# Nanobody substitutions against an HPr family phosphocarrier protein

The target was an HPr family phosphocarrier protein from Eubacteriales.

Target sequence: MLARQYNLAGNERNTPPPISALIQAANLFGCDIYIKAEQKKINVKSYDELQRGIQPQKKFLIFYFDGSDEKEADVKFRRLLGI

Starting nanobody, numbered sequentially along the chain: QVQLVETGGGLVQPGGSLRLSCTASGFTGPISIMRWVRQAPGKGLEWLSGILVSTGMTTYADSVKGRFTISRDNAKNTLYLQMNSLQPDDTAVYFCAAGQLVYDPRTGRHYFMTYWGQGTQVTVSS

Co-folded model of the target and the binder:
């Protein structure tokens, strides 16, 4: 299991990725991908969970990667999303 | 009527190779990802590899990295899995899967829908 803090919002050229981009990138990988918010896991592969659980103004989130491709997912997920 | 059809399975000796194919048809709108997953006898599903259709970026499970290669022919809407250096532990039913972000008017929500093929048997035995 890997835990990584990502900056979803940066300078004026880097807006946070839309939920659809997060979902498509996360679903590429075999490992579980989630964030923790308010003591509960939010599955990044689930549109409904992510839309209900993500706080729109939060710039920094800790992503957890758990599975056989977790190291590859950490690197490629950031690259796909430009974060 | 979405359909995924796998072909290319069969019996092969240890150290041998097979190429699996999966032809997708009946999709309305773009496919986001395609994957290979297998199920060995008496075991659960094991994710093997995926490809992001828009970029061609690929991923692999550690168990198959270096031996298996996923690829896609966009013109034929066909996914491939080249399997080299096969061993008896690779014996399984191999499934193709495709993922698509769809809107469901019954719930008013978007879903990431996964569609599955029927599977093709691969048997590695001396």
């Amino acid at each position: 299991m890997l835990a990584r803090q990502y900056n979803l919002a940066g300078n004026e050229r880097n807006t946070p990725p839309p939920i659809s981009a997060l979902i498509q990138a996360a679903n590429l990988f075999g490992c579980d991908i989630y964030i923790k918010a308010e003591q509960k896991k939010i599955n990044v592969k689930s549109y409904d969970e992510l839309q209900r659980g993500i706080q729109p103004q939060k710039k920094f989130l800790i992503f957890y990667f758990d599975g056989s491709d977790e190291k590859e997912a950490d690197v490629k997920f950031r690259r796909l999303l430009g974060i | 009527q979405v359909q995924l059809v796998e072909t290319g399975g069969g019996l092969v000796q240890p150290g041998g190779s097979l190429r699996l194919s999966c032809t997708a048809s009946g999709f309305t709108g773009p496919i986001s990802i395609m994957r290979w997953v297998r199920q060995a006898p008496g075991k659960g599903l094991e994710w093997l590899s995926g490809i992001l259709v828009s970029t061609g970026m690929t991923t692999y499970a550690d168990s198959v990295k270096g031996r298996f290669t996923i690829s896609r022919d966009n013109a034929k809407n066909t996914l491939y899995l080249q399997m080299n250096s096969l061993q008896p532990d690779d014996t399984a039913v191999y499934f193709c899967a495709a993922g698509q972000l769809v809107y469901d008017p019954r719930t008013g929500r978007h879903y990431f829908m996964t569609y599955w093929g029927q599977g093709t048997q691969v048997t590695v035995s001396s």

All structures and binding effects described here were inferred by computation, and none was measured.

## p.Thr55Val and p.Leu101Tyr

Where p.Thr55Val and p.Leu101Tyr were made, predicted affinity climbed. In CDR3, Leu101 had lain against target Ser20 and Tyr47, whereas Tyr101 met Ser20 and Gln24, polar helix residues that may suit a hydroxyl-bearing ring. CDR2 position 55 grazed target Leu80 before and after. Binder Thr59 gained a hydrogen bond to target Asp69, and binder Asp62 a backbone hydrogen bond to target Ser68. This mutant became the baseline.

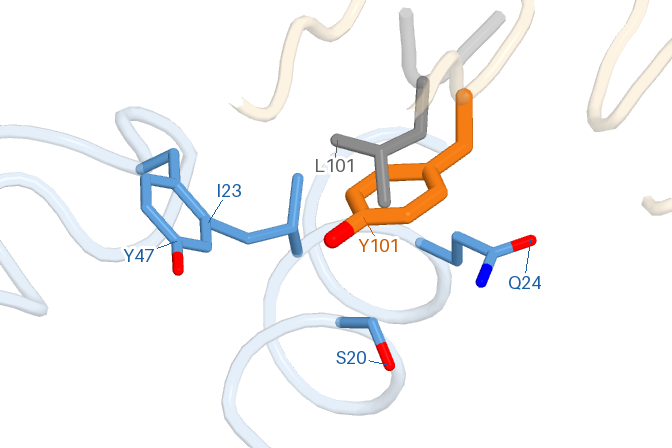
Binder p.Leu101Tyr is shown with the old side chain gray, the new one orange, and target Ser20, Ile23, Gln24 and Tyr47 blue. Dashes in these pictures mark polar contacts in a single prediction; a bond that most other predictions lack is treated as absent in the text.

## p.Ile33Tyr and p.Gly50Val

Owing to p.Ile33Tyr and p.Gly50Val, the modelled complex weakened greatly. Ile33 in CDR1 had packed against target Asn27 and Leu28, and Gly50 in CDR2 had brushed Leu28. Both substitutions added bulk near that leucine, suggesting crowding, but no reliable structure emerged to confirm it. The baseline was kept.

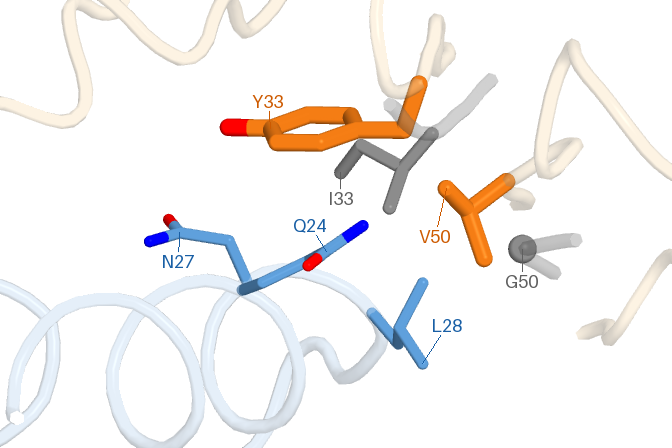
Binder p.Ile33Tyr and p.Gly50Val are shown with target Gln24, Asn27 and Leu28.

## p.Ser32Arg and p.Ile33Met

The next mutant carried p.Ser32Arg and p.Ile33Met, and computed affinity worsened sharply. In the baseline, Ser32 hydrogen-bonded to target Gln24, and Ile33 rested on target Asn27 and Leu28. Longer CDR1 side chains may not have fitted against this helix, although the mutant could not be placed with confidence. It was set aside.

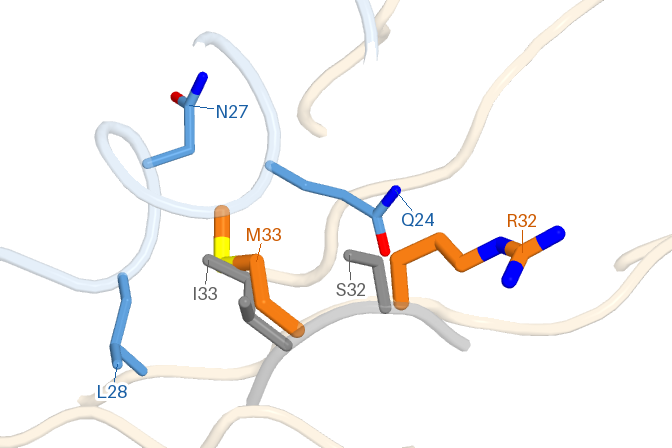
Binder p.Ser32Arg and p.Ile33Met are shown with target Gln24, Asn27 and Leu28.

## p.Ile51Leu and p.Tyr101Thr

Where p.Ile51Leu and p.Tyr101Thr were made, predicted affinity fell. CDR2 position 51 remained marginal to target Leu28. The smaller Thr101 met target Tyr47 in place of Ser20 and Gln24. Binder Thr59 traded hydrogen bonds with target Asp69 and Glu72 for one to the Leu28 backbone, and binder Asp62 released target Ser68. Losing the ring may thus have shifted the whole binder. Neither substitution was retained.

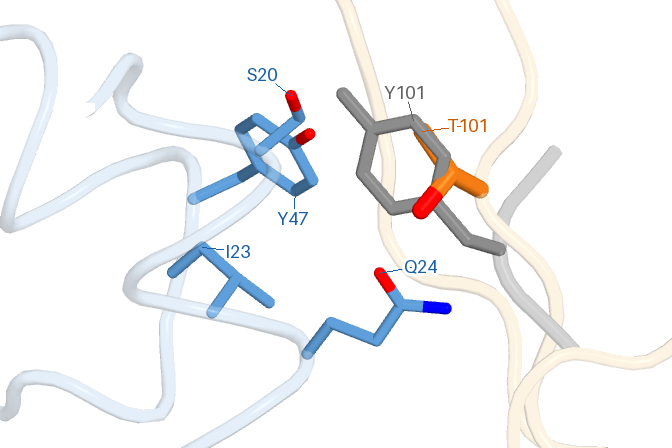
Binder p.Tyr101Thr is shown with target Ser20, Ile23, Gln24 and Tyr47.

## p.Ile33Val and p.Gly99Leu

Owing to p.Ile33Val and p.Gly99Leu, the modelled complex strengthened greatly. Val33 kept target Leu28 but gave up Asn27, which CDR3 Leu99 now covered where glycine had made no steady contact. Packing was lost between binder Trp47 and target Phe29, and between binder Tyr101 and target Ser20. Sharing the helix surface between two aliphatic side chains may have improved the fit, but neither substitution was tested alone. Both entered the baseline.

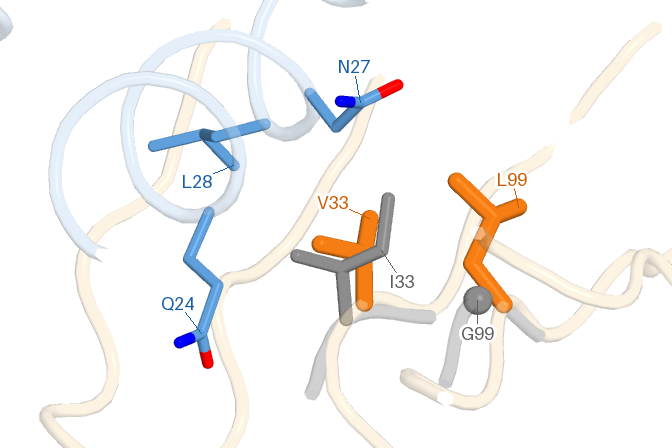
Binder p.Ile33Val and p.Gly99Leu are shown with target Gln24, Asn27 and Leu28.

## p.Val33Phe and p.Tyr101Thr

With p.Val33Phe and p.Tyr101Thr, computed affinity worsened markedly. In the baseline, Val33 contacted target Leu28, and Tyr101 lay on target Ile23 and Gln24. The mutant's binding mode was uncertain. Crowding at position 33 would fit the tyrosine and methionine results there, although removing the ring at 101 may also have contributed. The baseline stood.

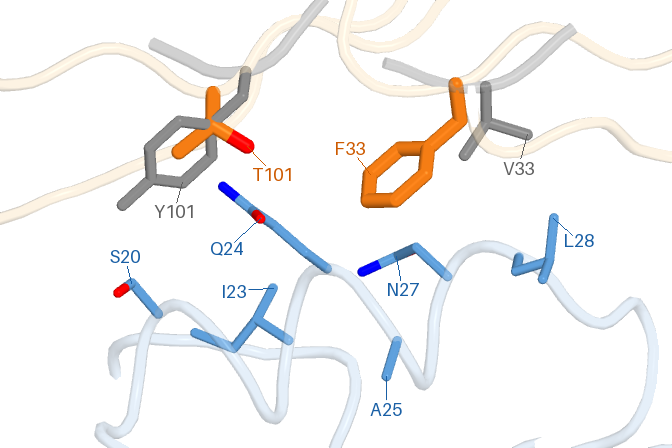
Binder p.Val33Phe and p.Tyr101Thr are shown with target residues including Ile23, Gln24, Asn27 and Leu28.

## p.Thr59Tyr and p.Arg109Val

Where p.Thr59Tyr and p.Arg109Val were made, predicted affinity dropped steeply. Thr59 in CDR2 had packed against target Leu28 and Phe29 while hydrogen-bonding to Asp69 and Glu72. Arg109 in CDR3 had formed a salt bridge with target Asp48. No dependable complex was obtained, but valine could not supply the charge, and tyrosine was plausibly too large for threonine's niche. Both were discarded.

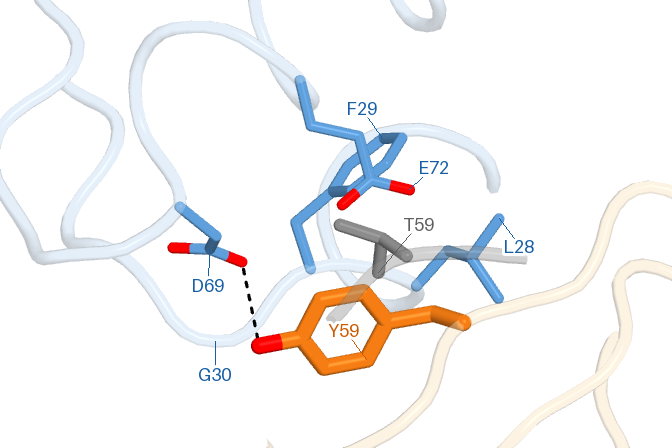
Binder p.Thr59Tyr is shown with target Leu28, Phe29, Gly30, Asp69 and Glu72.

## p.Arg109Tyr and p.Phe112Arg

Owing to p.Arg109Tyr and p.Phe112Arg, the modelled complex weakened. In CDR3, Tyr109 lost the salt bridge to target Asp48 and only skimmed target Gln51. Phe112 had covered target Ile23, Gln24 and Asn27, whereas Arg112 hydrogen-bonded to Asn27 and the backbone of target Lys45. The new bonds apparently did not repay the lost packing and charge pairing, and the baseline was kept.

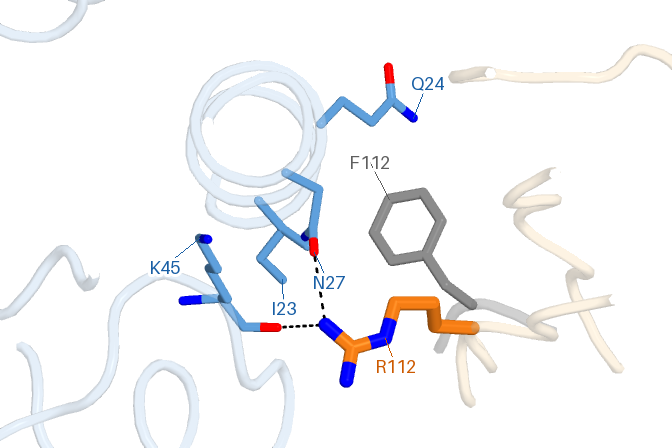
Binder p.Phe112Arg is shown with target Ile23, Gln24, Asn27 and Lys45.

## p.Tyr101Lys and p.His110Trp

This mutant combined p.Tyr101Lys and p.His110Trp, and its computed affinity worsened greatly. Lys101 left target Ile23 and Gln24 and scarcely reached Ser20. In the same loop, Trp110 replaced histidine's packing against target Tyr47 with a backbone hydrogen bond. Binder Ser32 and Trp47 gained contacts, but binder Arg35 lost its hydrogen bond to the target Asn27 backbone, and binder Thr59 those to target Asp69 and Glu72. The disturbance thus seemed to spread beyond CDR3, and the mutant was dropped.

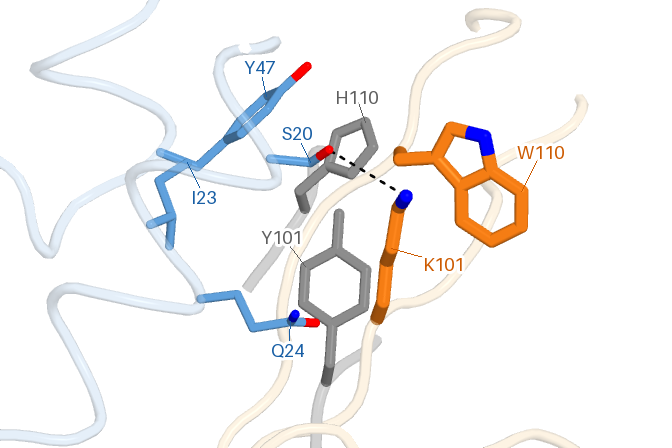
Binder p.Tyr101Lys and p.His110Trp are shown with target Ser20, Ile23, Gln24 and Tyr47.

## p.Leu52Tyr and p.Met57Glu

Where p.Leu52Tyr and p.Met57Glu were made, predicted affinity fell sharply. Both original CDR2 residues had rested on target Leu28 and Leu80, with Met57 also reaching target Lys76. A larger ring and a carboxylate probably suited this hydrophobic patch poorly, despite the nearby lysine, although the mutant's placement was unreliable. Neither was carried forward.

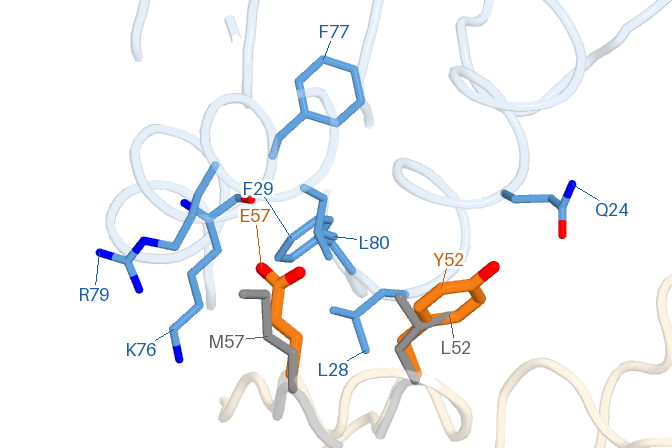
Binder p.Leu52Tyr and p.Met57Glu are overlaid on the baseline pose, with target residues including Leu28, Lys76 and Leu80.

## p.Tyr101Phe and p.Met113His

Owing to p.Tyr101Phe and p.Met113His, the modelled complex weakened. Phe101 kept target Ile23 but exchanged Gln24 for Ser20 and Tyr47. CDR3 position 113 made no stable target contact with either side chain. The tyrosine hydroxyl may have mattered, though an indirect effect of His113 could not be excluded. The baseline was unchanged.

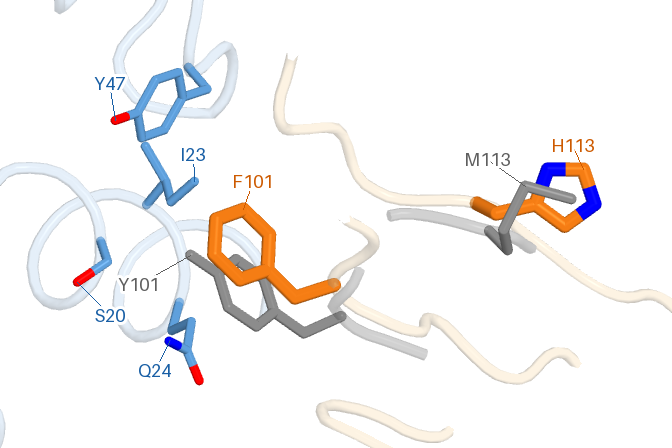
Binder p.Tyr101Phe and p.Met113His are shown with target Ser20, Ile23, Gln24 and Tyr47.

## p.Leu99Val and p.Tyr101Leu

With p.Leu99Val and p.Tyr101Leu, computed affinity worsened markedly. Val99 fell short of target Asn27, which binder Val33 now contacted, and Leu101 held target Gln24 but lost Ile23. Shrinking both side chains probably left the helix less well covered. The mutant was not retained.

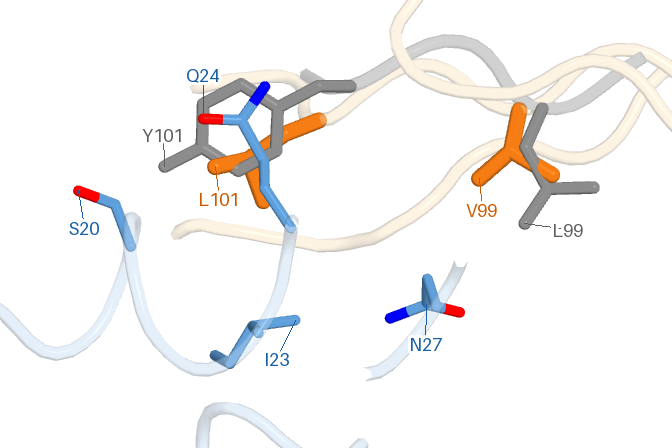
Binder p.Leu99Val and p.Tyr101Leu are shown with target Ser20, Ile23, Gln24 and Asn27.

## p.Leu99Val and p.Gly108Leu

Where p.Leu99Val and p.Gly108Leu were made, predicted affinity was roughly preserved. Val99 only brushed target Asn27, but binder Arg35 gained a hydrogen bond to that residue, perhaps offsetting leucine's lost packing. CDR3 position 108 had no steady target contact before or after. This tolerance of Val99 pointed to p.Tyr101Leu as the likelier liability in the preceding mutant. The baseline was kept.

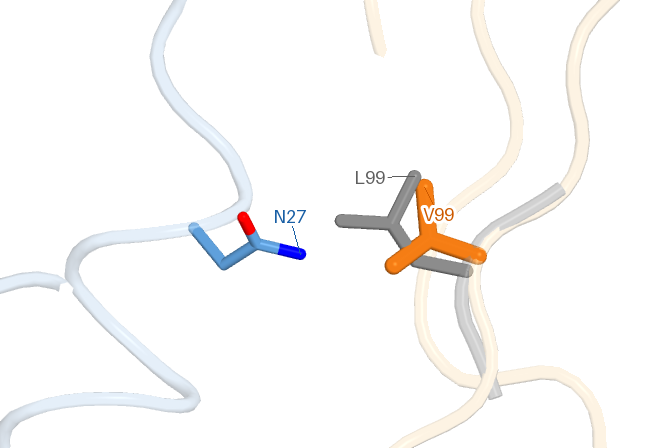
Binder p.Leu99Val is shown with target Asn27.

## p.Tyr101Phe and p.Gly108Asp

Owing to p.Tyr101Phe and p.Gly108Asp, the modelled complex weakened. Phe101 retained target Ile23 and Gln24 and added Ser20, while Asp108, like glycine, made no lasting contact. The contacts therefore did not explain the decline. Both Phe101 mutants were consistent with a role for the hydroxyl, but neither isolated it. The baseline stood.

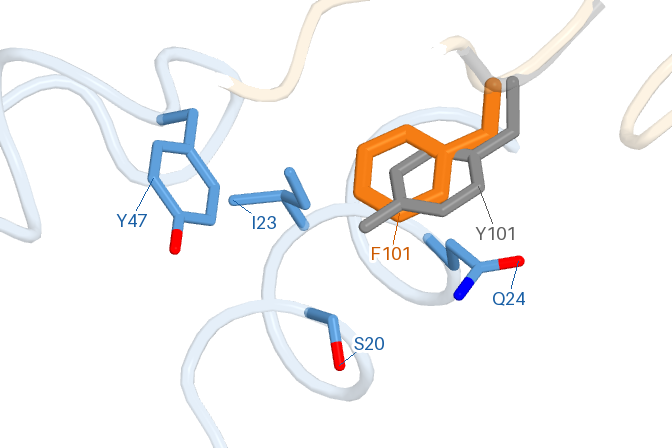
Binder p.Tyr101Phe is shown with target Ser20, Ile23, Gln24 and Tyr47.

## p.Thr58His and p.Leu99Thr

The next mutant carried p.Thr58His and p.Leu99Thr, and computed affinity was approximately maintained. CDR2 position 58 kept its backbone hydrogen bond to target Lys76, an interaction that should depend little on the binder's side chain. Thr99 merely grazed target Asn27, again suggesting that leucine's fuller packing was dispensable. Neither substitution was adopted.

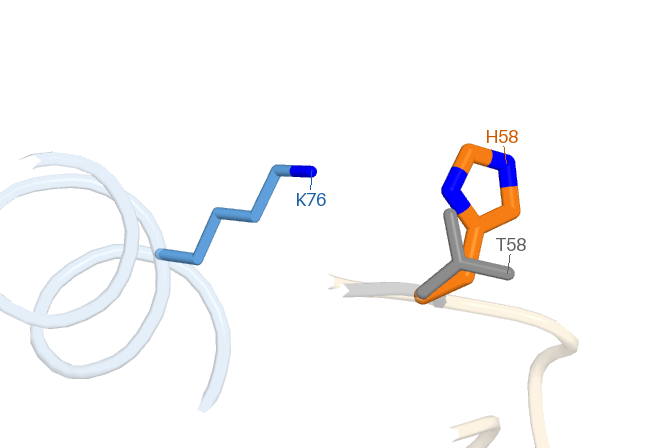
Binder p.Thr58His is shown with target Lys76.

## p.Met57Ile and p.His110Val

Where p.Met57Ile and p.His110Val were made, predicted affinity dropped steeply. Ile57 kept target Leu28 and Leu80 but lost Lys76, while Val110, like histidine, lay against target Tyr47. Methionine's longer, unbranched chain may have fitted better, although the contacts only partly explained so large a decline. The mutant was set aside.

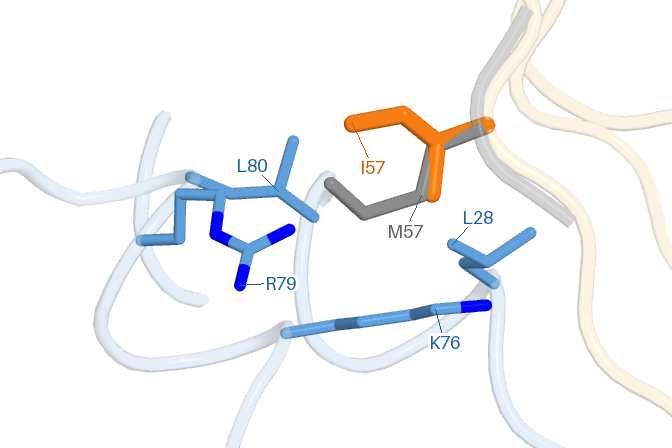
Binder p.Met57Ile is shown with target Leu28, Lys76, Arg79 and Leu80.

## p.Leu52Phe and p.Thr59Trp

Owing to p.Leu52Phe and p.Thr59Trp, the modelled complex weakened greatly. Binder Leu52 and Thr59 had both adjoined target Leu28, so two large rings probably overfilled the space around it. Tryptophan also lacked threonine's hydroxyl for bonding to target Asp69 and Glu72. No trustworthy arrangement was found to check this reading, and the baseline was kept.

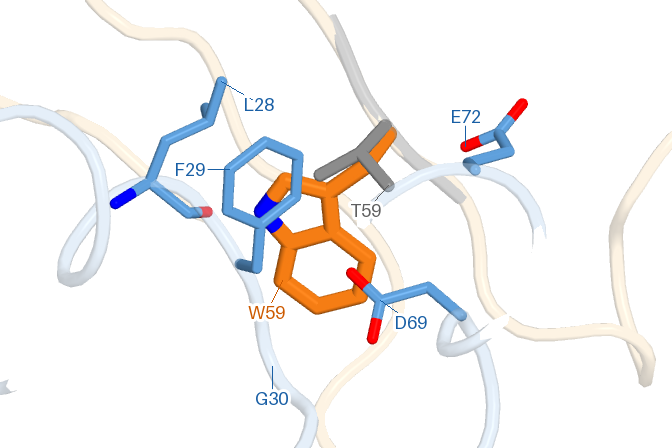
Binder p.Thr59Trp is overlaid on the baseline pose, with target Leu28, Phe29, Gly30, Asp69 and Glu72.

## p.Val55Ile and p.Met57Ser

With p.Val55Ile and p.Met57Ser, computed affinity worsened sharply. Ile55 stayed peripheral, skimming target Lys76 instead of Leu80. Ser57 lost target Leu80 and hardly reached Leu28 and Lys76. Binder Leu52 also left target Leu80, and binder Thr58 and Thr59 lost hydrogen bonds to target Lys76 and Glu72, respectively. Removing methionine's hydrophobic bulk probably loosened CDR2 as a whole. Neither substitution was retained.

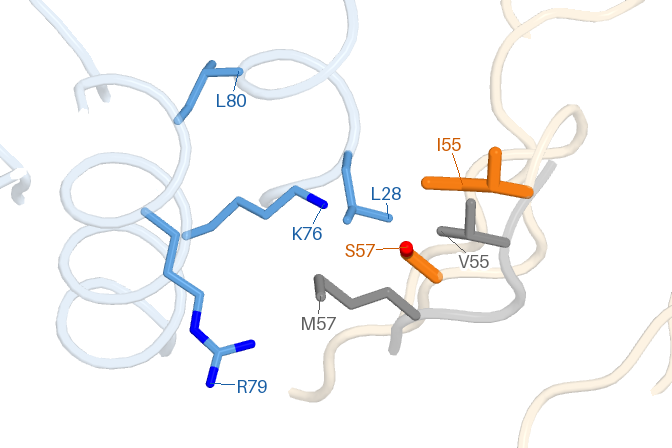
Binder p.Val55Ile and p.Met57Ser are shown with target Leu28, Lys76, Arg79 and Leu80.

## p.Ile33Val, p.Thr55Val, p.Gly99Leu and p.Leu101Tyr combined

The best design carried p.Ile33Val, p.Thr55Val, p.Gly99Leu and p.Leu101Tyr. It was predicted to bind far better than the starting nanobody, and its interface was modelled with confidence.

Final sequence: QVQLVETGGGLVQPGGSLRLSCTASGFTGPISVMRWVRQAPGKGLEWLSGILVSVGMTTYADSVKGRFTISRDNAKNTLYLQMNSLQPDDTAVYFCAALQYVYDPRTGRHYFMTYWGQGTQVTVSS

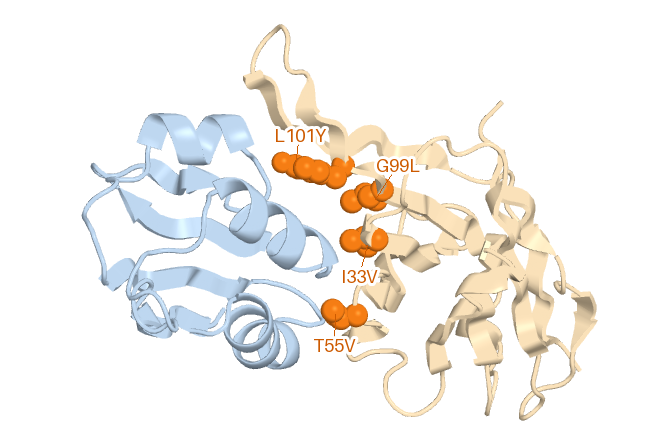
The whole final complex is shown with the target pale blue, the binder pale orange, and side chains differing from the start as orange spheres.

Because substitutions came in pairs, preferences at single positions remained inferences. Around target Leu28, the predictions favored moderately sized hydrophobic binder residues: a compact Val33, with Leu52 and a flexible Met57 extending to target Leu80. They also favored the small, hydroxyl-bearing Thr59 beside target Asp69 and Glu72.

In CDR3, the favored residues were aromatic Tyr101 and Phe112 over target Ile23 and Gln24, His110 against target Tyr47, and positively charged Arg109 opposite target Asp48. Leucine, valine or threonine could serve at binder position 99, near target Asn27. Further support came from binder residues that were never varied, including Arg35 at the target Asn27 backbone, Trp47 against target Gly30 and Asp69, and Lys65 in a salt bridge with target Glu72.

The predictions disfavored mutants with larger side chains at binder position 33, aromatic rings at 52 or 59, shorter or acidic residues at 57, any tested replacement of Tyr101 or His110, or loss of the charge at 109.